Substitutions in a nanobody designed against SecB

The target was the protein-export protein SecB from Caproiciproducens galactitolivorans.

Target sequence: MKINNQITADIQFIGSCIQRTKISNNIIRLDDDAVREFGIDIDVPEIERNESLALIGIVNLGIIVNVKDKKNNKKTKIDILIQGCFSSANPELSEDKFKAMLYINGGSALYSIARSFICNISANIYESGKLLLPMINIIEFIKEKIKEEKQAKPKAASEQLDKTTKNN

Starting nanobody, numbered sequentially along the chain: QVQLVESGGGLVRTGGSLRLSCAASGSAVATFPMKWYRQAPGLQREWIATIPRVMSARYASSVEGRFTGSRENEETVYLYLNNLEPEDTAVYYCEVFDFLSAKTYWGQGTQVTVSS

A model of the two together, with the target as the first chain:
């Protein structure tokens, strides 16, 4: 089957650039039970219409990965910023809907790139073991964050603010 | 539905400081990046800061080093305006884009006036 317009998506990936990679590591051998945490941010700094009236959008995806070895308190931190460019030639697509697709579809595409990159570099960071981040659904990730927030909405954060104590 | 309320604006002399806040209803602040914009009289609205959830804040070159954004808690974001100059006189807005509904939300704005 040849690739044609009937099977391609309304949003197309033009390219990406890894703008920042910071790695700090003190773990030699990555244990299976090491504590692994990660966070992501997705941002759309600009959308514009080019000379052919196609929409062009920029997506920034930031990922922080923290790993802690339970036995010796040694740590790994990985901080990556990826910028991607996406387009749509669909004249029926509104700018707001395009922006939503940039967050969801663009964010997912860049996350997959970052996930592969982290897996590759972790093979050189550790003498043994590797970091393979889970595949995620951006919509479900946000739904779980909202649900998690309501359950864990702690008095501690509000209480700290009310007491005006910065260093506690 | 997302509601945003800015506060903390006022009249200040050159070299002075202010702290702006943006309070969001519900959990919008914790879920989506918060952005700060300003609009001086007769000019277009200008992006000045982005306060992500986990990454470091980003700033426009015109304010970098003088303005500092931070997340107070799940519902409130601050913008610290230091070493203010008359050119910083503007209405300051916070903005959230909800990509699930594809809608942009703005606060009402808070006026900052810097006198000589």
């Amino acid at each position: 089957m040849k690739i044609n317009n009937q099977i391609t998506a309304d949003i197309q990936f033009i390219g990406s650039c890894i703008q920042r990679t910071k790695i700090s590591n003190n773990i030699i051998r990555l244990d299976d039970d090491a504590v692994r945490e990660f966070g992501i941010d997705i941002d759309v700094p600009e959308i514009e219409r080019n000379e052919s009236l196609a929409l062009i959008g920029i997506v920034n995806l930031g990922i922080i990965v923290n790993v802690k070895d339970k036995k010796n308190n040694k740590k790994t931190k990985i901080d990556i910023l990826i910028q991607g460019c996406f387009s749509s030639a669909n004249p029926e697509l509104s700018e707001d809907k395009f922006k939503a697709m940039l967050y969801i579809n663009g964010g997912s595409a860049l996350y997959s790139i970052a996930r592969s990159f982290i897996c590759n570099i972790s093979a050189n960071i550790y003498e043994s073991g590797k970091l393979l981040l889970p595949m995620i659904n951006i919509i479900e990730f946000i739904k779980e964050k909202i649900k998690e927030e309501k359950q864990a909405k702690p008095k501690a954060a509000s209480e700290q603010l009310d007491k005006t104590t910065k260093n506690n | 539905q997302v509601q945003l309320v800015e506060s903390g604006g006022g009249l200040v002399r050159t070299g002075g400081s202010l702290r702006l806040s943006c309070a969001a209803s519900g959990s919008a602040v914790a879920t989506f990046p918060m952005k700060w914009y300003r609009q001086a009289p007769g000019l277009q609205r200008e992006w000045i800061a982005t306060i992500p959830r986990v990454m470091s804040a980003r700033y426009a070159s015109s304010v970098e080093g003088r303005f500092t954004g931070s997340r107070e808690n799940e519902e409130t974001v601050y913008l610290y305006l230091n070493n203010l100059e008359p050119e910083d006189t503007a209405v300051y807005y916070c903005e959230v884009f909800d990509f699930l509904s594809a809608k942009t939300y703005w606060g009402q704005g808070t006026q900052v006036t810097v006198s000589s």

All structures and binding outcomes described here were computed predictions, not measurements.

The first mutant, M55R, was made from the starting design, which served as the reference. In the binder's CDR2, Met55 lay against Asp41, Gly62 and Ile64 on the target's strands and made a backbone hydrogen bond to Asp41. Predicted binding was reduced. The mutant could not be placed reliably on SecB, so its contacts were unknown, but a long, charged side chain may have been hard to accommodate.

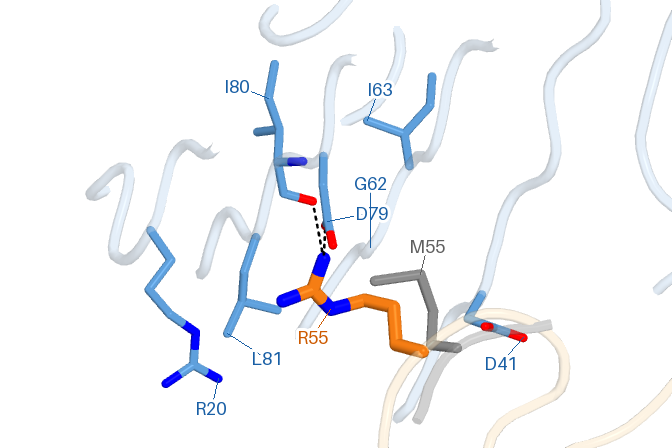
M55R near target Arg20, Asp41, Gly62 and Asp79, with the old side chain in gray, the new one in orange and target residues in blue. In every panel, a dashed line is a polar contact in that particular model; the text goes by what most predictions agree on, which may be fewer bonds.

M55E put the opposite charge in place of the same methionine. The calculation disfavored it and gave no dependable binding geometry. Since both charges fared poorly, the cost of partly burying a charge was a likelier explanation than its sign.

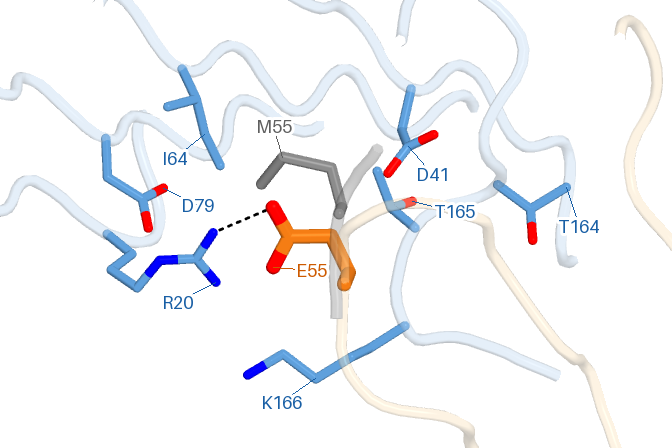
M55E with target Arg20, Asp41, Ile64 and Asp79.

V54E altered the neighboring binder residue, Val54, which rested on target Gly39, Ile40 and Asp41 and hydrogen-bonded to Asp41 through its backbone. Predicted affinity was lower, and the docking became uncertain. Glutamate probably suited this strand less well than a compact hydrophobic group, and Asp41 may have repelled it.

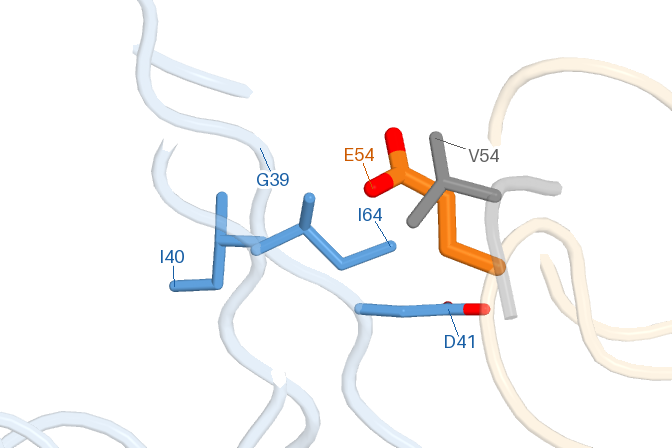
V54E with target Gly39, Ile40, Asp41 and Ile64.

In CDR1, P33F replaced a proline that only grazed target Ile42. This mutant was disfavored by the calculation. No trustworthy complex emerged; the phenyl ring may have lacked room, or the loop may have depended on proline's rigidity.

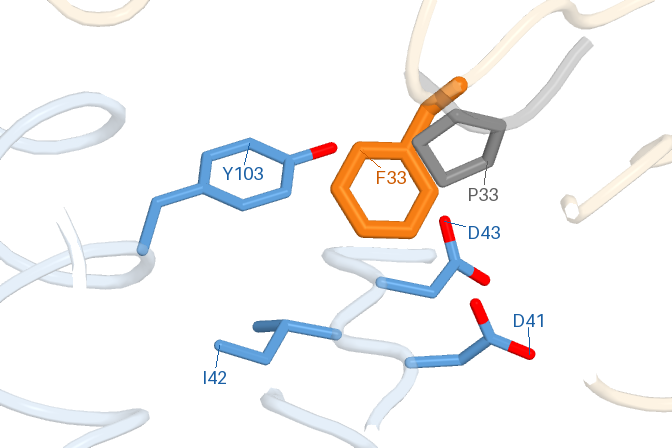
P33F with target Asp41, Ile42, Asp43 and Tyr103.

M55D exchanged the methionine lying over target Asp41, Gly62 and Ile64 for a short acidic residue. Predicted binding was reduced, with no well-defined placement. Aspartate presumably gave up nonpolar contact while bringing a charge close to target Asp41 and Asp79.

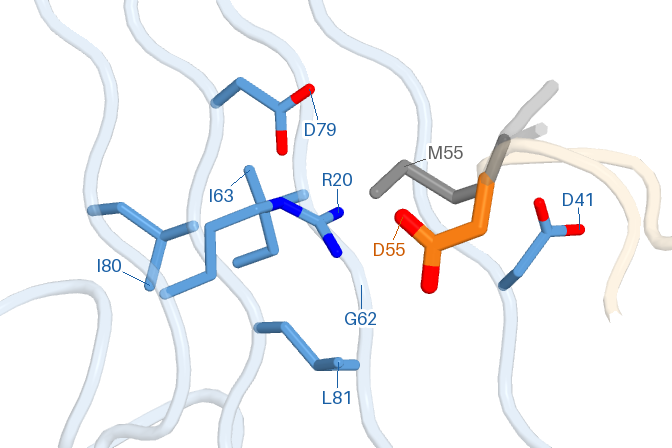
M55D, overlaid on the reference pose, with target Arg20, Asp41, Gly62 and Asp79.

In CDR3, L100F enlarged a leucine that touched Ile139 on a target helix. The mutant had lower predicted affinity. Its contacts could not be assigned, although a rigid ring might have fitted the helix surface less easily than leucine.

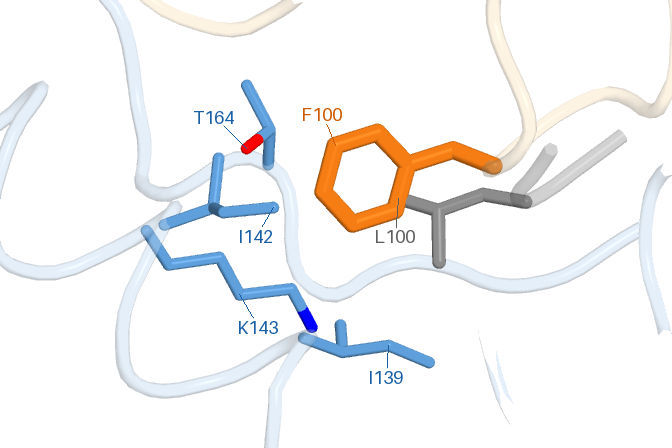
L100F with target Ile139, Ile142 and Lys143.

R58L replaced the CDR2 arginine that formed a salt bridge with target Asp43. Predicted binding was essentially unchanged, and the starting design remained the reference. The binder shifted, and Leu58 found no consistent partner. The bridge therefore seemed dispensable, perhaps because binder Lys35 also paired with Asp43.

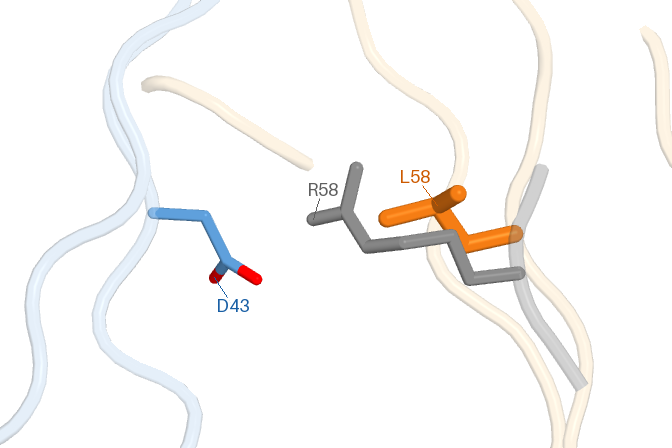
R58L with target Asp43.

R53F changed another CDR2 arginine, whose contact with target Asp41 was a backbone hydrogen bond. The calculation favored this mutant, and it became the reference. Phe53 kept the same bond while the binder moved on the target. The contacts did not explain the gain, which may have come from altered seating of the loop.

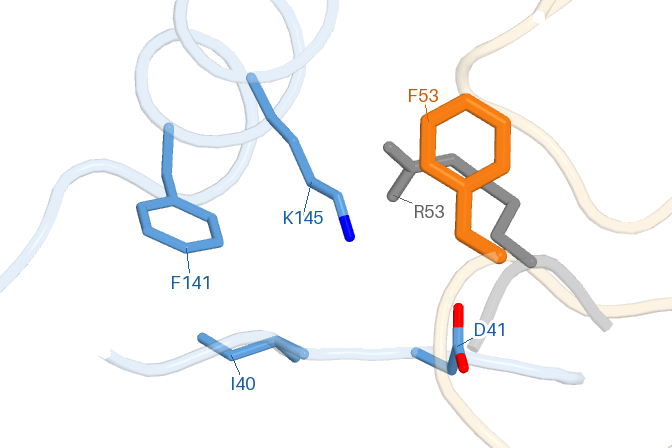
R53F with target Ile40, Asp41, Phe141 and Lys145.

On this background, P52L replaced the adjacent proline, which leaned on target Asp41. Predicted affinity was much higher, and the design carrying P52L+R53F became the reference. Leu52 still lay against Asp41, so no new partner accounted for the effect. Leucine may have filled the space better, or removing proline may have let CDR2 align more comfortably with the target strand.

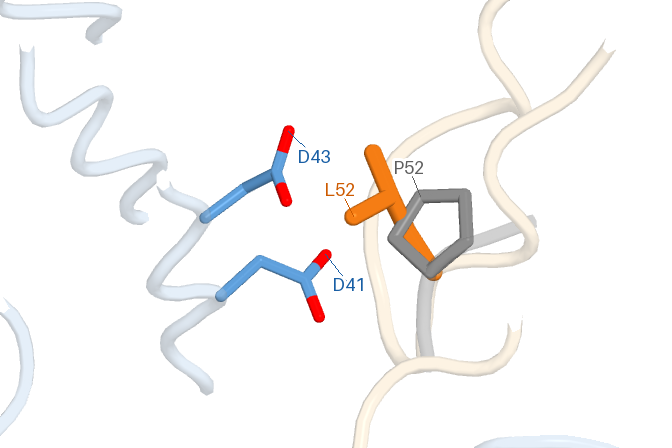
P52L with target Asp41 and Asp43.

F32W+M55Q+F99P changed all three CDRs. Binder Phe32 had only brushed target Ile142, Met55 had contacted Asp41, Gly62 and Ile64, and Phe99 had covered Ala100, Tyr103, Ile104, Ile138 and Ile142. Predicted binding was improved, and all three substitutions entered the reference.

Trp32 now packed against target Ile142. Gln55 retained the backbone bond to Asp41 and the contacts with Gly62 and Ile64, and added hydrogen bonds to target Arg20, Asp79 and the backbone of Ile80. Pro99 covered a smaller patch, formed by Tyr103, Ile104 and Ile142. Elsewhere, binder Leu100 reached target Ile142, and framework Glu74 lost its contact with target Glu149. Glutamine's neutral amide can both donate and accept hydrogen bonds, which plausibly suited a site where charged residues had been disfavored. The gain could not, however, be credited to any single substitution.

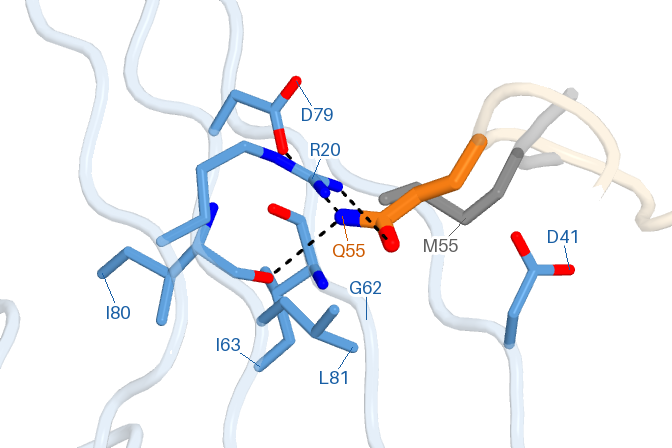
M55Q with target Arg20, Asp41, Gly62, Asp79 and Ile80.

K35M replaced the CDR1 lysine that formed a salt bridge with target Asp43 and a hydrogen bond to the backbone of Val44. The calculation strongly disfavored it, leaving the binder's position unresolved. Methionine has a similar length but can make neither interaction, which suggested that the charged amino group was important.

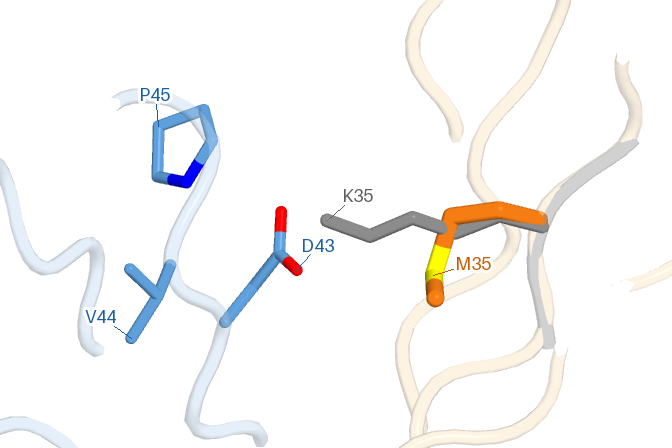
K35M, overlaid on the reference pose, with target Asp43, Val44 and Pro45.

V54A+R58N+T104W shortened the valine on target Gly39, Ile40 and Asp41 and altered two peripheral binder residues. Arg58 by then made only slight contact with target Asp43 and Asn60, as did Thr104 of CDR3 with Asp96. Predicted affinity was far lower, and no reliable complex was obtained. Lost valine packing would agree with the V54E result, but either accompanying substitution could have contributed.

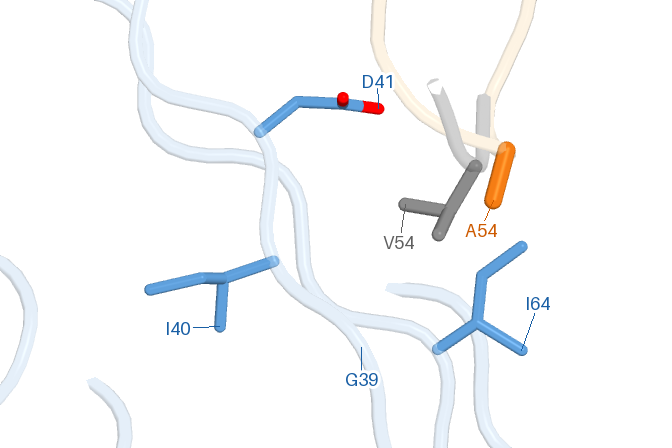
V54A, overlaid on the reference pose, with target Gly39, Ile40, Asp41 and Ile64.

S27H+P33A+F97L combined substitutions in CDR1 and CDR3. Binder Ser27 had skimmed target Ile146, Pro33 now rested on Asp43, and Phe97 lay across the helical residues Lys99, Ala100 and Tyr103. Predicted binding was greatly reduced, and the new contacts could not be established. A looser CDR1, consistent with P33F, or a smaller hydrophobic surface against the helix could have been responsible; the effects were not separable.

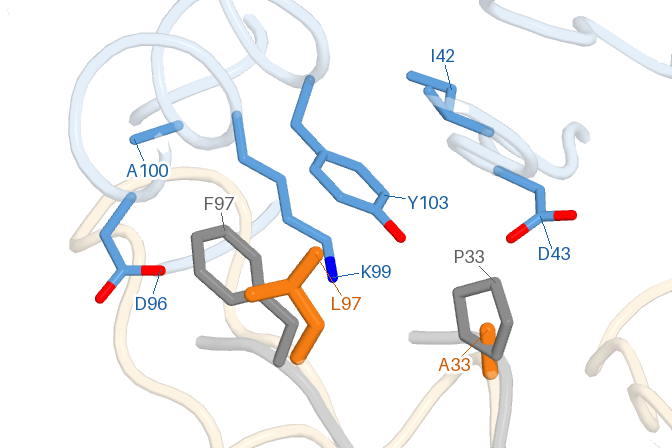
F97L and P33A, overlaid on the reference pose, with target Asp43, Lys99, Ala100 and Tyr103.

T31G removed a CDR1 side chain that touched Lys145 on a target helix. Predicted affinity was about the same, so the reference kept Thr31. The binder shifted, leaving Gly31 in marginal contact with target Ile142 and Ile146. Binder Trp32 gained target Ile104 and Pro99 gained Ala100, while Pro99 and Leu100 both lost Ile142. These changes may have roughly canceled.

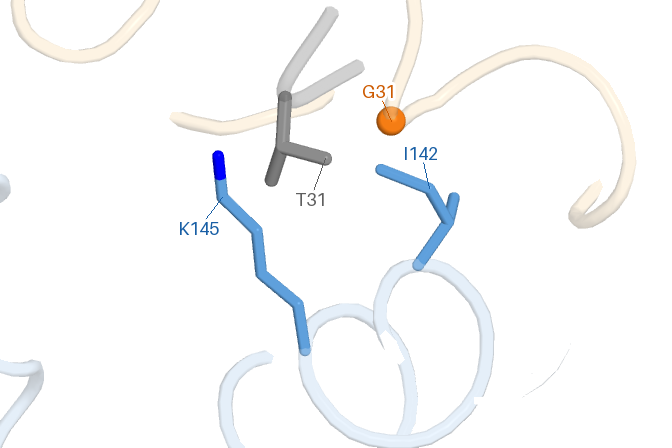
T31G with target Ile142 and Lys145.

T50Y introduced an aromatic ring at a CDR2 threonine that scarcely reached target Asp43. The mutant was heavily disfavored by the calculation. No credible binding arrangement was found, possibly because tyrosine crowded the region where binder Lys35 met Asp43.

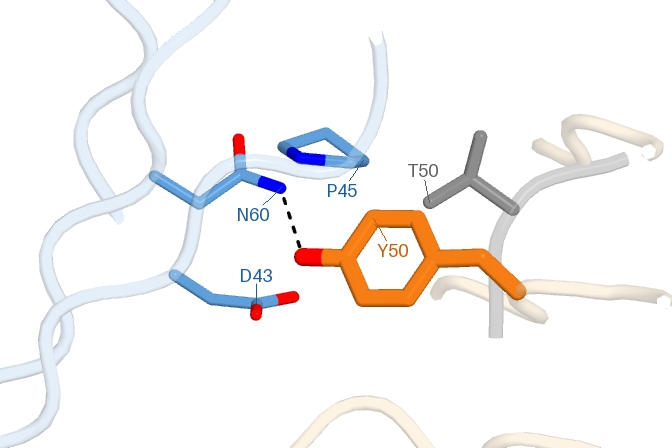
T50Y, overlaid on the reference pose, with target Asp43, Pro45 and Asn60.

The best design overall carried F32W+P52L+R53F+M55Q+F99P. Its predicted binding was much improved over the start, and its interface was modeled with confidence.

Final sequence: QVQLVESGGGLVRTGGSLRLSCAASGSAVATWPMKWYRQAPGLQREWIATILFVQSARYASSVEGRFTGSRENEETVYLYLNNLEPEDTAVYYCEVFDPLSAKTYWGQGTQVTVSS

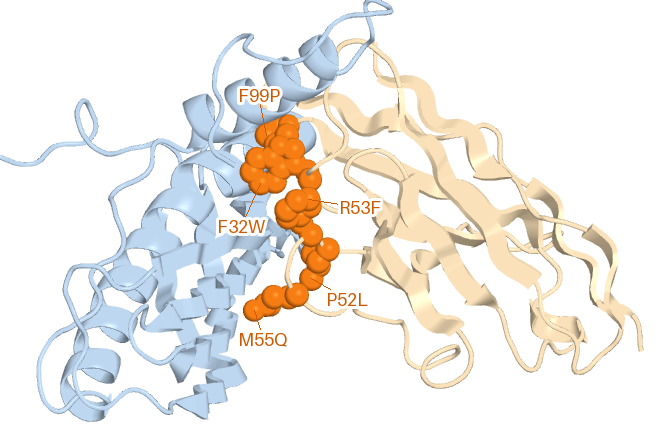
The whole final complex, with the target in pale blue, the binder in pale orange and side chains that differ from the start as orange spheres.

Taken together, the predictions favored a binder that engaged both the strands and the helices of SecB. On the strands, binder residues 53 to 55 made backbone hydrogen bonds to target Asp41. The preferred side chains were hydrophobic at Leu52, Phe53 and Val54, with leucine giving the largest isolated gain, and uncharged at position 55, where glutamine reached target Arg20 and Asp79. A positive charge at binder Lys35 was favored opposite target Asp43.

On the helices, the favored design set nonpolar Trp32, Phe97, Pro99 and Leu100 against the target surface around Tyr103, Ile104 and Ile142, although the separate contributions of most were untested. Binder Glu95 and Glu74, never varied, formed salt bridges with target Lys99 and Lys145, respectively, while binder Thr31 and Arg58 each tolerated a replacement. In the binder, the predictions argued against charge at position 55, glutamate at 54, loss of the Lys35 charge, and bulky aromatic rings at positions 33, 50 and 100.